# Fitting a minibinder to a SnoaL-like protein, side chain by side chain

How do you grip a site that is oily in the middle and charged around the edge? Nonpolar side chains must fit closely, while any polar group they bury needs a partner to replace the water it loses. That is the problem posed by this SnoaL-like domain-containing protein from Aeromicrobium, approached here with a three-helix minibinder of 81 residues. Every structure and every effect on binding below is computed, and none is measured.

Target sequence: MTDDLHARIDRLERHELARSMAAAYAVTVDEGDPARIAALFAPDGTLTIPSGTLQGREEIAAFYAERVADADRRHFVTNVATHATDSATTISVSAYFLYTSREPDRSALGWGRYDDLIDASRTTPLLLAKTITPAVFTDLEEGWPS

Starting binder: MRKEEMEELQRKYNRKLDELFEKFGGTPEFFKYAKELAKEVREEIKEVKKEIKRNPDDEDLREFLRFLRRILFRLQGFDMA

Modelled complex:
Amino acid sequence: MTDDLHARIDRLERHELARSMAAAYAVTVDEGDPARIAALFAPDGTLTIPSGTLQGREEIAAFYAERVADADRRHFVTNVATHATDSATTISVSAYFLYTSREPDRSALGWGRYDDLIDASRTTPLLLAKTITPAVFTDLEEGWPS
Amino acid sequence: MRKEEMEELQRKYNRKLDELFEKFGGTPEFFKYAKELAKEVREEIKEVKKEIKRNPDDEDLREFLRFLRRILFRLQGFDMA
Repeated sequence: MTDDLHARIDRLERHELARSMAAAYAVTVDEGDPARIAALFAPDGTLTIPSGTLQGREEIAAFYAERVADADRRHFVTNVATHATDSATTISVSAYFLYTSREPDRSALGWGRYDDLIDASRTTPLLLAKTITPAVFTDLEEGWPS
Repeated sequence: MRKEEMEELQRKYNRKLDELFEKFGGTPEFFKYAKELAKEVREEIKEVKKEIKRNPDDEDLREFLRFLRRILFRLQGFDMA
């Protein structure tokens, strides 16, 4: 079946909106304002990390408020892929991230993955769900422990 | 450091980690307490590394260091969020 031009453009725009959230999250989290980070999520959005799932903006903001406050950090998001879901306006995004930080008592490096569900129904996309899977984290002084 | 002391510390850190996940898993408060425990584990790592410099062939110390690093990853991996 041949898609009409408008449907193709709409699909491309939704995928671009979802992809754009990868960079928006990285920039926003590096700025370090817990409320602005939580606002990237839908009001009932979830953040899943190995310790469990945080539900809604209040819990998510509190999580980011408890993180290392004195770090000069950067997230670099790469290998971003977007995939359709059963919903025409919900887009799945997978990516790798590289994390670096300078902290008062260490410099750190690590990587992991993001697996996100994005509500791309509006021009300002929202995270319905973000799953963060850390893979490697080390103090640069230590090198890569075996 | 003696092997018995290392084994006792392993039991302590496993217990503290288990309690942390049981009591605070899935809550924002988890990260406050994880950060506090991580500082304790980092200090232990510093001491063990000094011991390894003095006893570089001690396999028990190397195994203990590997254990401490695994604990630390479970406590700090969330810093990358």

The starting binder's tail, residues 78 to 81, reaches in among the target's aromatic side chains. Binder F73 rests on the target strand around A135, while binder P28 and F31 lie against the target helix carrying A62 and F63. Each round makes two replacements in the current lead, so neither can be judged entirely alone.

## Round 1: F31M/G77F

Is the F31M/G77F version a better binder than the starting design?

Prediction: No, they're on par.

In helix 2, M31 keeps the contact with target F63 and trades I49 for E66 and R67. In helix 3, F77 packs against target P50 and P134, where glycine only grazed P134. The extra bulk brings no net gain, and the starting design remains the lead.

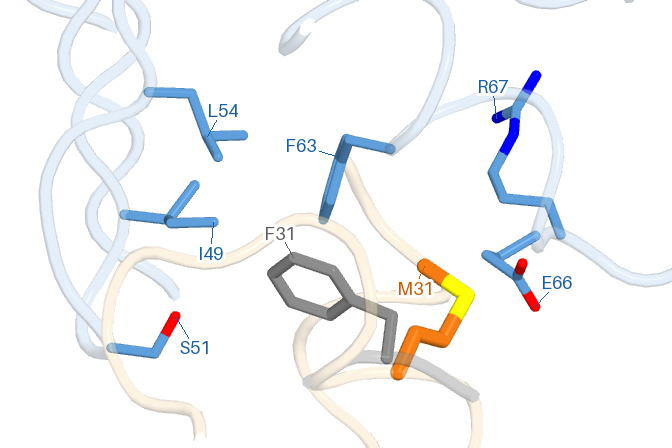
F31M near target I49, F63, E66 and R67, with the old side chain gray, the new one orange and target residues blue. The close-ups each come from a single predicted structure, whose polar contacts are dashed; the discussion ignores those that don't recur across predictions.

## Round 2: R66E/D79Y

What happens to binding with R66E/D79Y?

Prediction: It is roughly unchanged.

The binder's new E66 hydrogen-bonds to target S146. Y79 gives up aspartate's salt bridge to target R106 and a backbone hydrogen bond to Y99, packing instead on V68 and F137. Gains and losses may cancel, and neither replacement is kept.

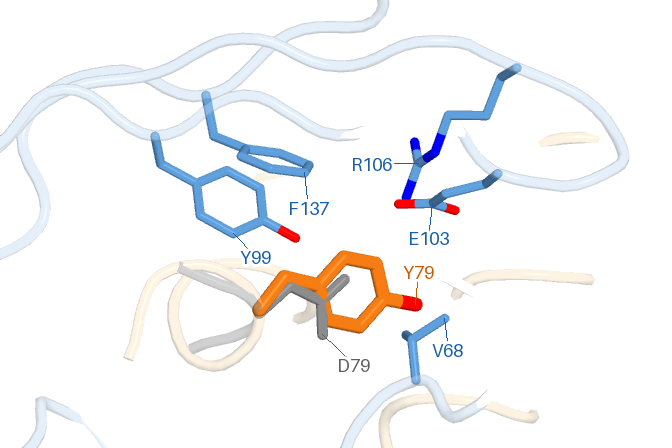
D79Y beside target V68, Y99, R106 and F137.

## Round 3: K35W/Q76V

Is K35W/Q76V an upgrade?

Prediction: No, a downgrade.

Binder K35 only brushed target E66, R67 and V68, while Q76 hydrogen-bonded to target R106 and lay against F137. Short, branched valine may not reach as far, but the variant has no reliable placement on the target, so the cause stays open.

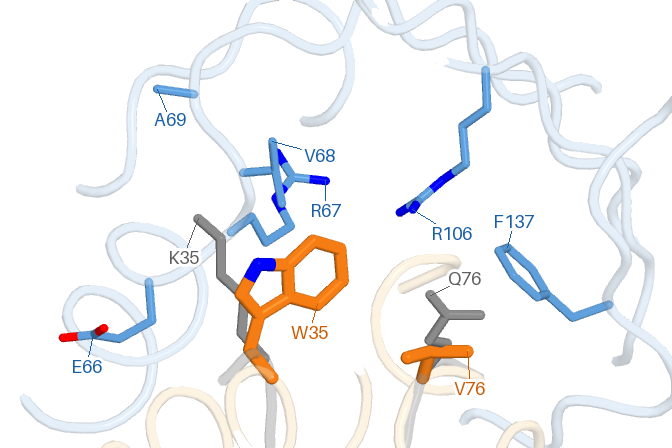
K35W and Q76V with target E66, R67, V68, R106 and F137.

## Round 4: F31L/F78P

Will the target be bound less tightly after F31L/F78P?

Prediction: No, much more tightly.

L31 packs on target F63, E66 and R67. P78 only skims target I49, F63 and P134, whereas phenylalanine pressed against I49, P50, S51 and F63. Binder P28 now reaches target F63, and D79 moves its salt bridge from target R106 to R73.

Shedding two rings may let the binder settle more comfortably, though neither replacement can claim the gain alone. Both enter the current lead.

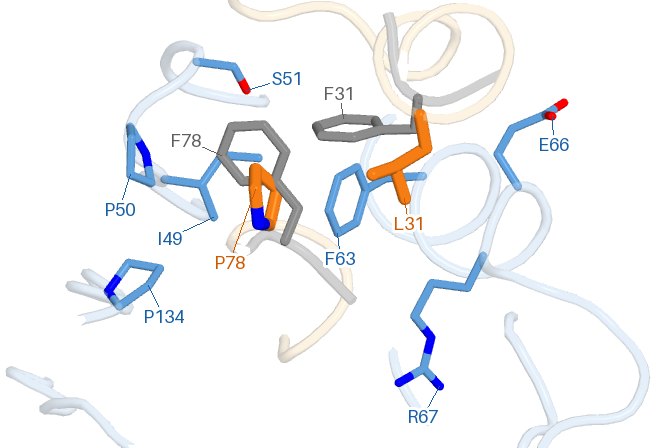
F31L and F78P among target I49, P50, S51, F63, E66 and R67.

## Round 5: R42D/P78S

Does R42D/P78S enhance binding?

Prediction: No, it reduces binding.

Binder R42 sat near the like-charged target R106, and D42 has no lasting contact. S78 packs on target I49 and F63 and hydrogen-bonds to the S51 backbone. Both changes look helpful, but binder D79 loses its salt bridge to target R73, which may offset them. The lead stands.

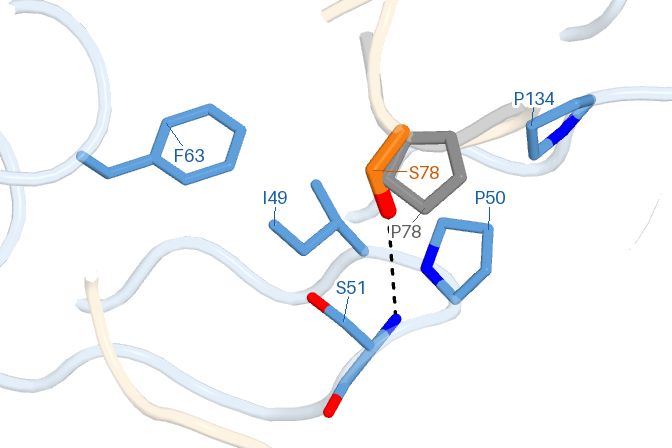
P78S next to target I49, S51 and F63.

## Round 6: Q76A/A81K

Should Q76A/A81K be a priority for making?

Prediction: No, binding falls sharply.

No dependable pose emerges. In the lead, binder A81 nestles against target F63 and Y64, its backbone hydrogen-bonded to Y25 and H75. A long, charged lysine probably fits poorly there, and alanine at 76 removes most of the side chain that covered target F137.

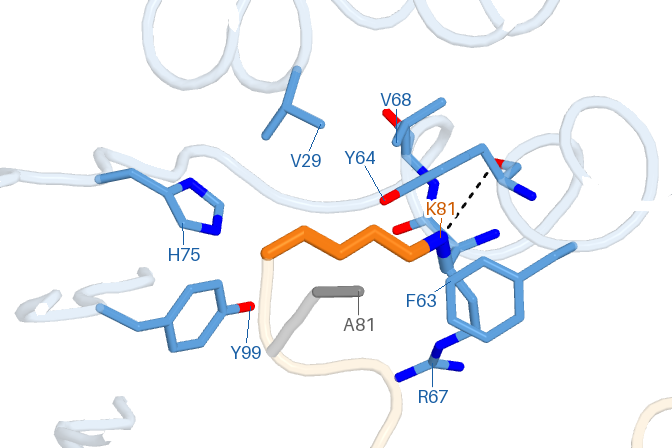
A81K amid target F63, Y64, R67 and H75.

## Round 7: T27W/K35N

Is the T27W/K35N version a better binder than the current lead?

Prediction: No, it's a poorer one.

Despite its size, W27 only grazes target L54, as threonine did. N35 touches target V68 but loses lysine's hydrogen bond to the E66 backbone, perhaps for lack of reach. Binder A81 also swaps its hydrogen bond from target H75 to Y114. Neither replacement is kept.

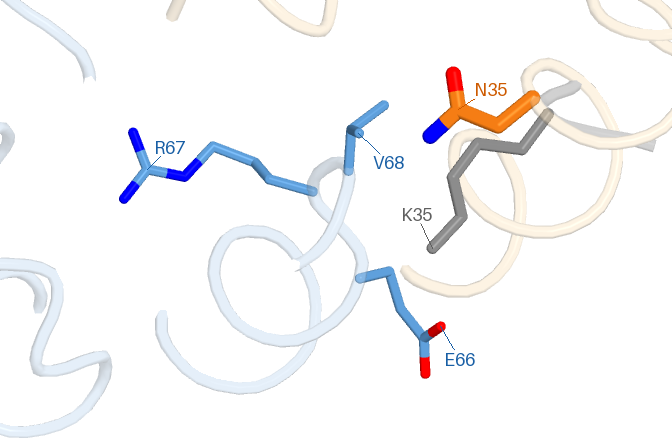
K35N alongside target E66, R67 and V68.

## Round 8: F30H/D79I

How does binding respond to F30H/D79I?

Prediction: It gets weaker.

H30 preserves the packing on target S51 and adds a hydrogen bond to it. I79, however, cannot form aspartate's salt bridge with target R73 and makes only glancing contacts. That ion pair may matter in this lead, although tyrosine was tolerated at 79 before the pair formed.

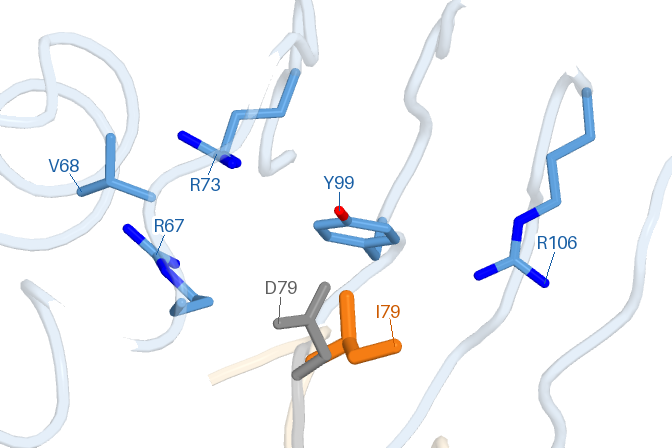
D79I near target R67, R73, Y99 and R106.

## Round 9: G26L/F30W

Is G26L/F30W an upgrade?

Prediction: No, a large downgrade.

Binder G26 made a backbone-to-backbone hydrogen bond with target S51. L26 instead packs on target I49, S51, G52 and L54, while W30 keeps only a faint contact with S51. Binder P28 comes away from target L54, E59 and F63, suggesting that the added bulk wedges this loop out of position.

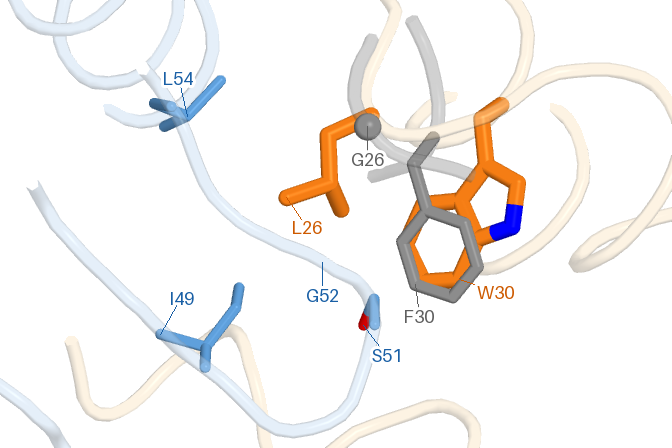
G26L and F30W by target I49, S51, G52 and L54, with the old binder laid onto the new pose.

## Round 10: F21H/Q76Y

Will the target be held less tightly after F21H/Q76Y?

Prediction: Yes, far less tightly.

Binder F21, in helix 1, had rested on target S51, and Q76 on target F137. Histidine makes the first position more polar, and tyrosine puts a rigid ring at the second. Either could disturb the fit, but the modelled complex is too uncertain to tell.

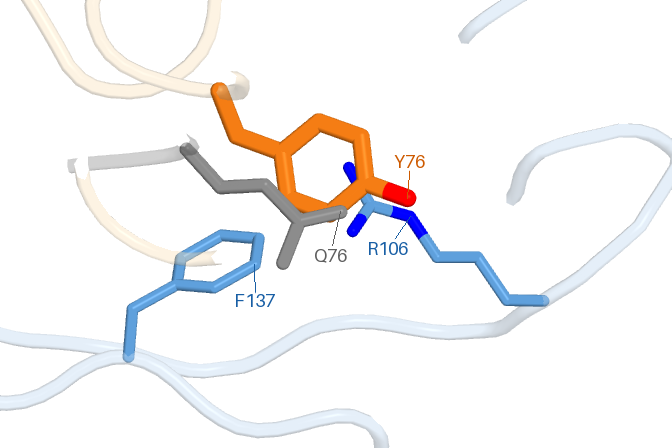
Q76Y with target R106 and F137.

## Round 11: L31E/R66W

Does L31E/R66W strengthen binding?

Prediction: No, it weakens binding greatly.

E31 retains target F63 but loses E66 and R67. A carboxylate is probably ill suited to lying against an aromatic ring with another glutamate nearby. Binder W66 extends arginine's packing on target S146 to P145, while the salt bridge from binder D79 to target R73 disappears.

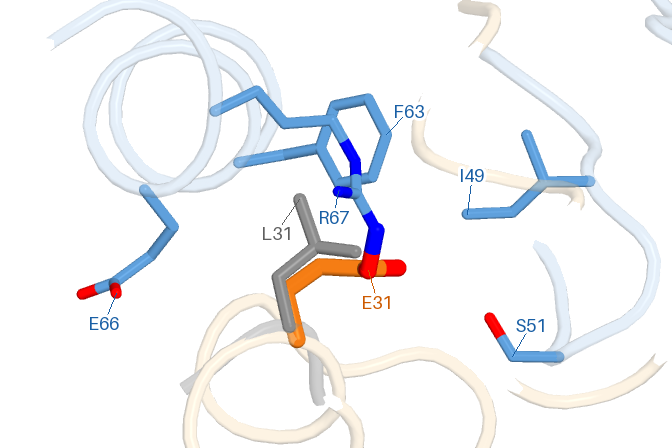
L31E facing target F63, E66 and R67.

## Round 12: L31F/D79K

Does L31F/D79K deserve priority?

Prediction: No, binding falls.

K79 pairs with target E103, abandoning R67 and R73. The restored F31 packs on target F63 and E66 but misses R67, and binder P28 loses target L54, E59 and F63. The ring may crowd this patch, though the charge reversal could equally be responsible. The lead is unchanged.

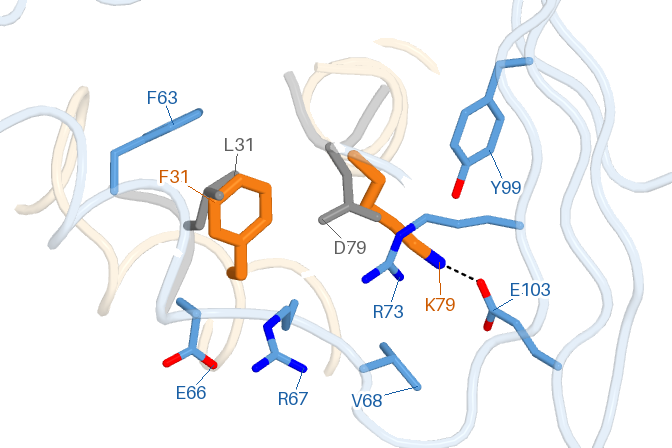
D79K and L31F with target F63, E66, R67, R73 and E103.

## Round 13: K32I/A81V

Is the K32I/A81V version a better binder than the current lead?

Prediction: No, it's much poorer.

This variant finds no convincing pose. Binder K32 had only brushed target E66, whereas A81 was tucked against target F63 and Y64. With both lysine and valine at 81 now linked to a lost pose, that pocket may have room for little beyond a methyl group.

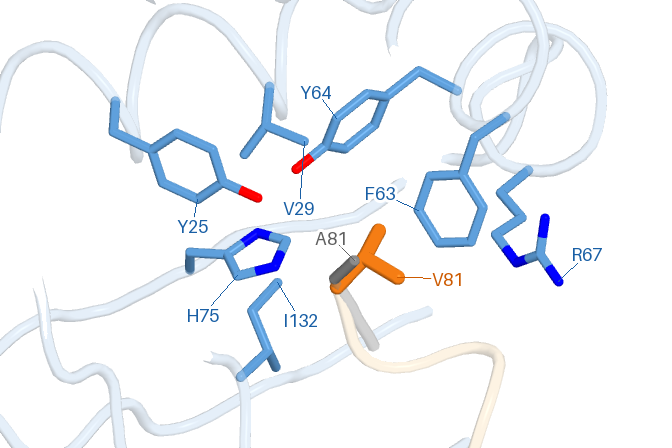
A81V among target Y25, F63, Y64 and H75.

## Round 14: K49R/F73L

What happens to binding with K49R/F73L?

Prediction: It gets much weaker.

Binder R49 keeps the salt bridge to target E142, and L73 touches the same target stretch as phenylalanine, P134 through F137. The contacts do not explain the drop. One possibility is that a flat ring covers this strand more closely than a branched side chain.

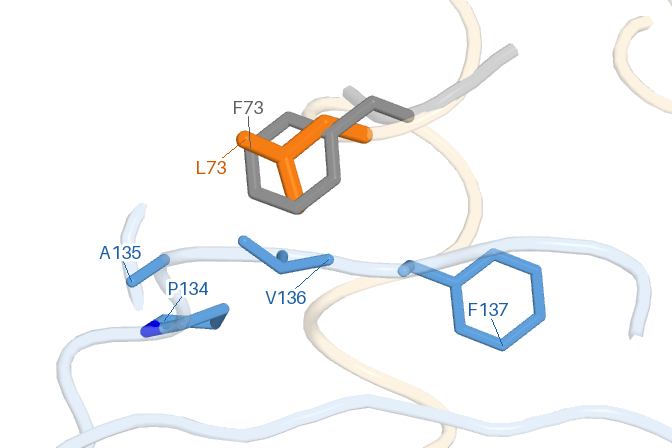
F73L over target P134, A135, V136 and F137.

## Round 15: K32R/Q76M

Is K32R/Q76M an upgrade?

Prediction: Yes, a large one.

R32 turns a passing contact with target E66 into packing and a salt bridge. M76 gives up the hydrogen bond to target R106 but stays on F137, where a flexible, nonpolar chain should suit the ring. Elsewhere, binder R42 pairs with target D139, binder K49 switches from target E142 to E141, and binder R69 lets go of target E142 and P145.

The gain belongs to the pair, and both replacements join the current lead.

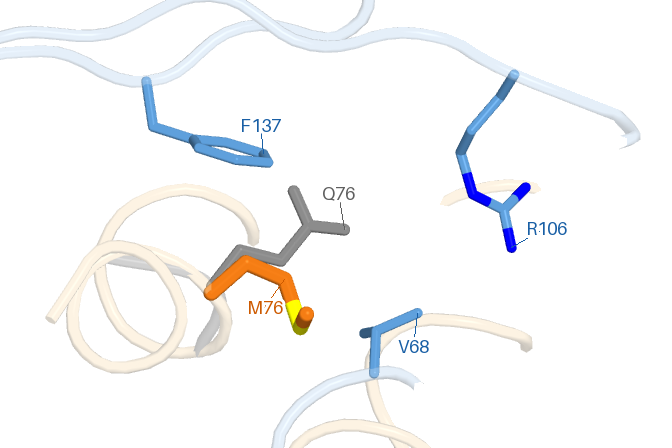
Q76M beside target V68, R106 and F137.

## Round 16: R32D/F73Q

Will the target be bound less tightly after R32D/F73Q?

Prediction: Yes, much less tightly.

D32 replaces the salt bridge with a negative charge close to target E66. Q73 hydrogen-bonds to the backbone of target A135 and F137 but packs only on V136. Charge repulsion and lost nonpolar coverage could both contribute.

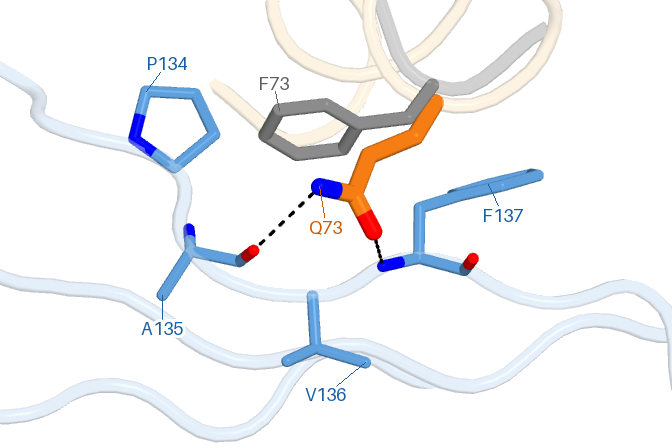
F73Q against the target strand from P134 to F137.

## Round 17: R42V/F73M

Does R42V/F73M enhance binding?

Prediction: No, it reduces binding sharply.

V42 loses arginine's packing on target R106 and its salt bridge to D139. M73 still touches target P134 through F137, as leucine did. Every variant without F73 has fared far worse, which points to the ring, although each carried a second replacement.

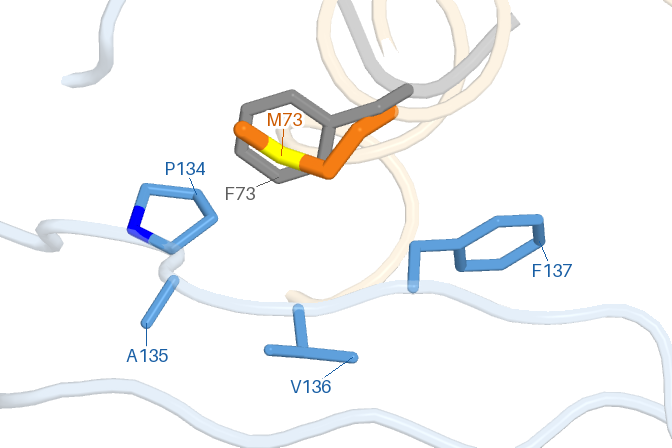
F73M on target P134, A135, V136 and F137.

## Round 18: L9Y/P78Q

Should L9Y/P78Q be made first?

Prediction: There is no particular reason to; binding is about the same.

Binder position 9 has no lasting target contact with either residue. Q78 packs on target I49, P50 and F63 and hydrogen-bonds to S51. These extra contacts bring no net benefit, but they suggest proline is not essential here. The lead stays.

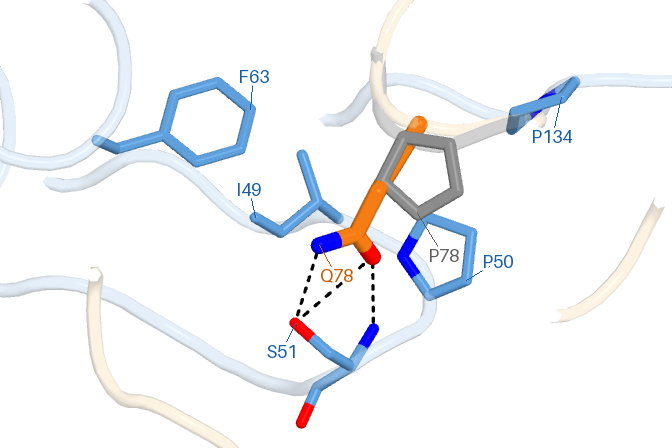
P78Q near target I49, P50, S51 and F63.

## The resulting design

The best design comes from round 15 and carries F31L/K32R/Q76M/F78P. Its modelled interface is confident, and it is predicted to bind far better than the start.

Final binder: MRKEEMEELQRKYNRKLDELFEKFGGTPEFLRYAKELAKEVREEIKEVKKEIKRNPDDEDLREFLRFLRRILFRLMGPDMA

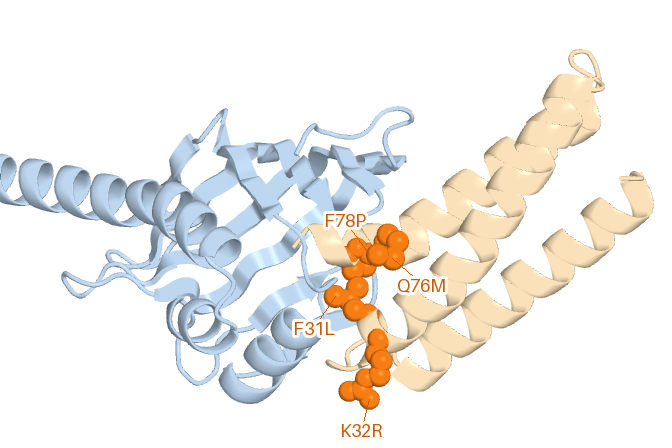
The final complex, with the target pale blue, the binder pale orange and side chains that differ from the start as orange spheres.

## What this target wants

The predictions favor a small, snug A81 at the binder's end, beside M80, which lies among target F97, Y99, P134 and F137 and was never varied. They also favor aromatic F73 on the target strand and flexible, nonpolar M76 against target F137. Across the site, binder G26 bonds to the backbone of target S51, with F21 and F30 alongside, while P28 and L31 cover target F63. Position 78 appears to accept proline or glutamine.

Around this core, the favored charges pair binder R32 with target E66, binder R42 with target D139, and binder D79 with target R73, while binder K35 reaches the target E66 backbone.

Because replacements came in pairs, the cautions are inferences. The predictions argue against bulk at binder positions 26 and 81, acids at 31 and 32, valine, alanine or tyrosine at 76, and removing the ring at 73. Throughout, added contacts alone are a poor guide to predicted binding.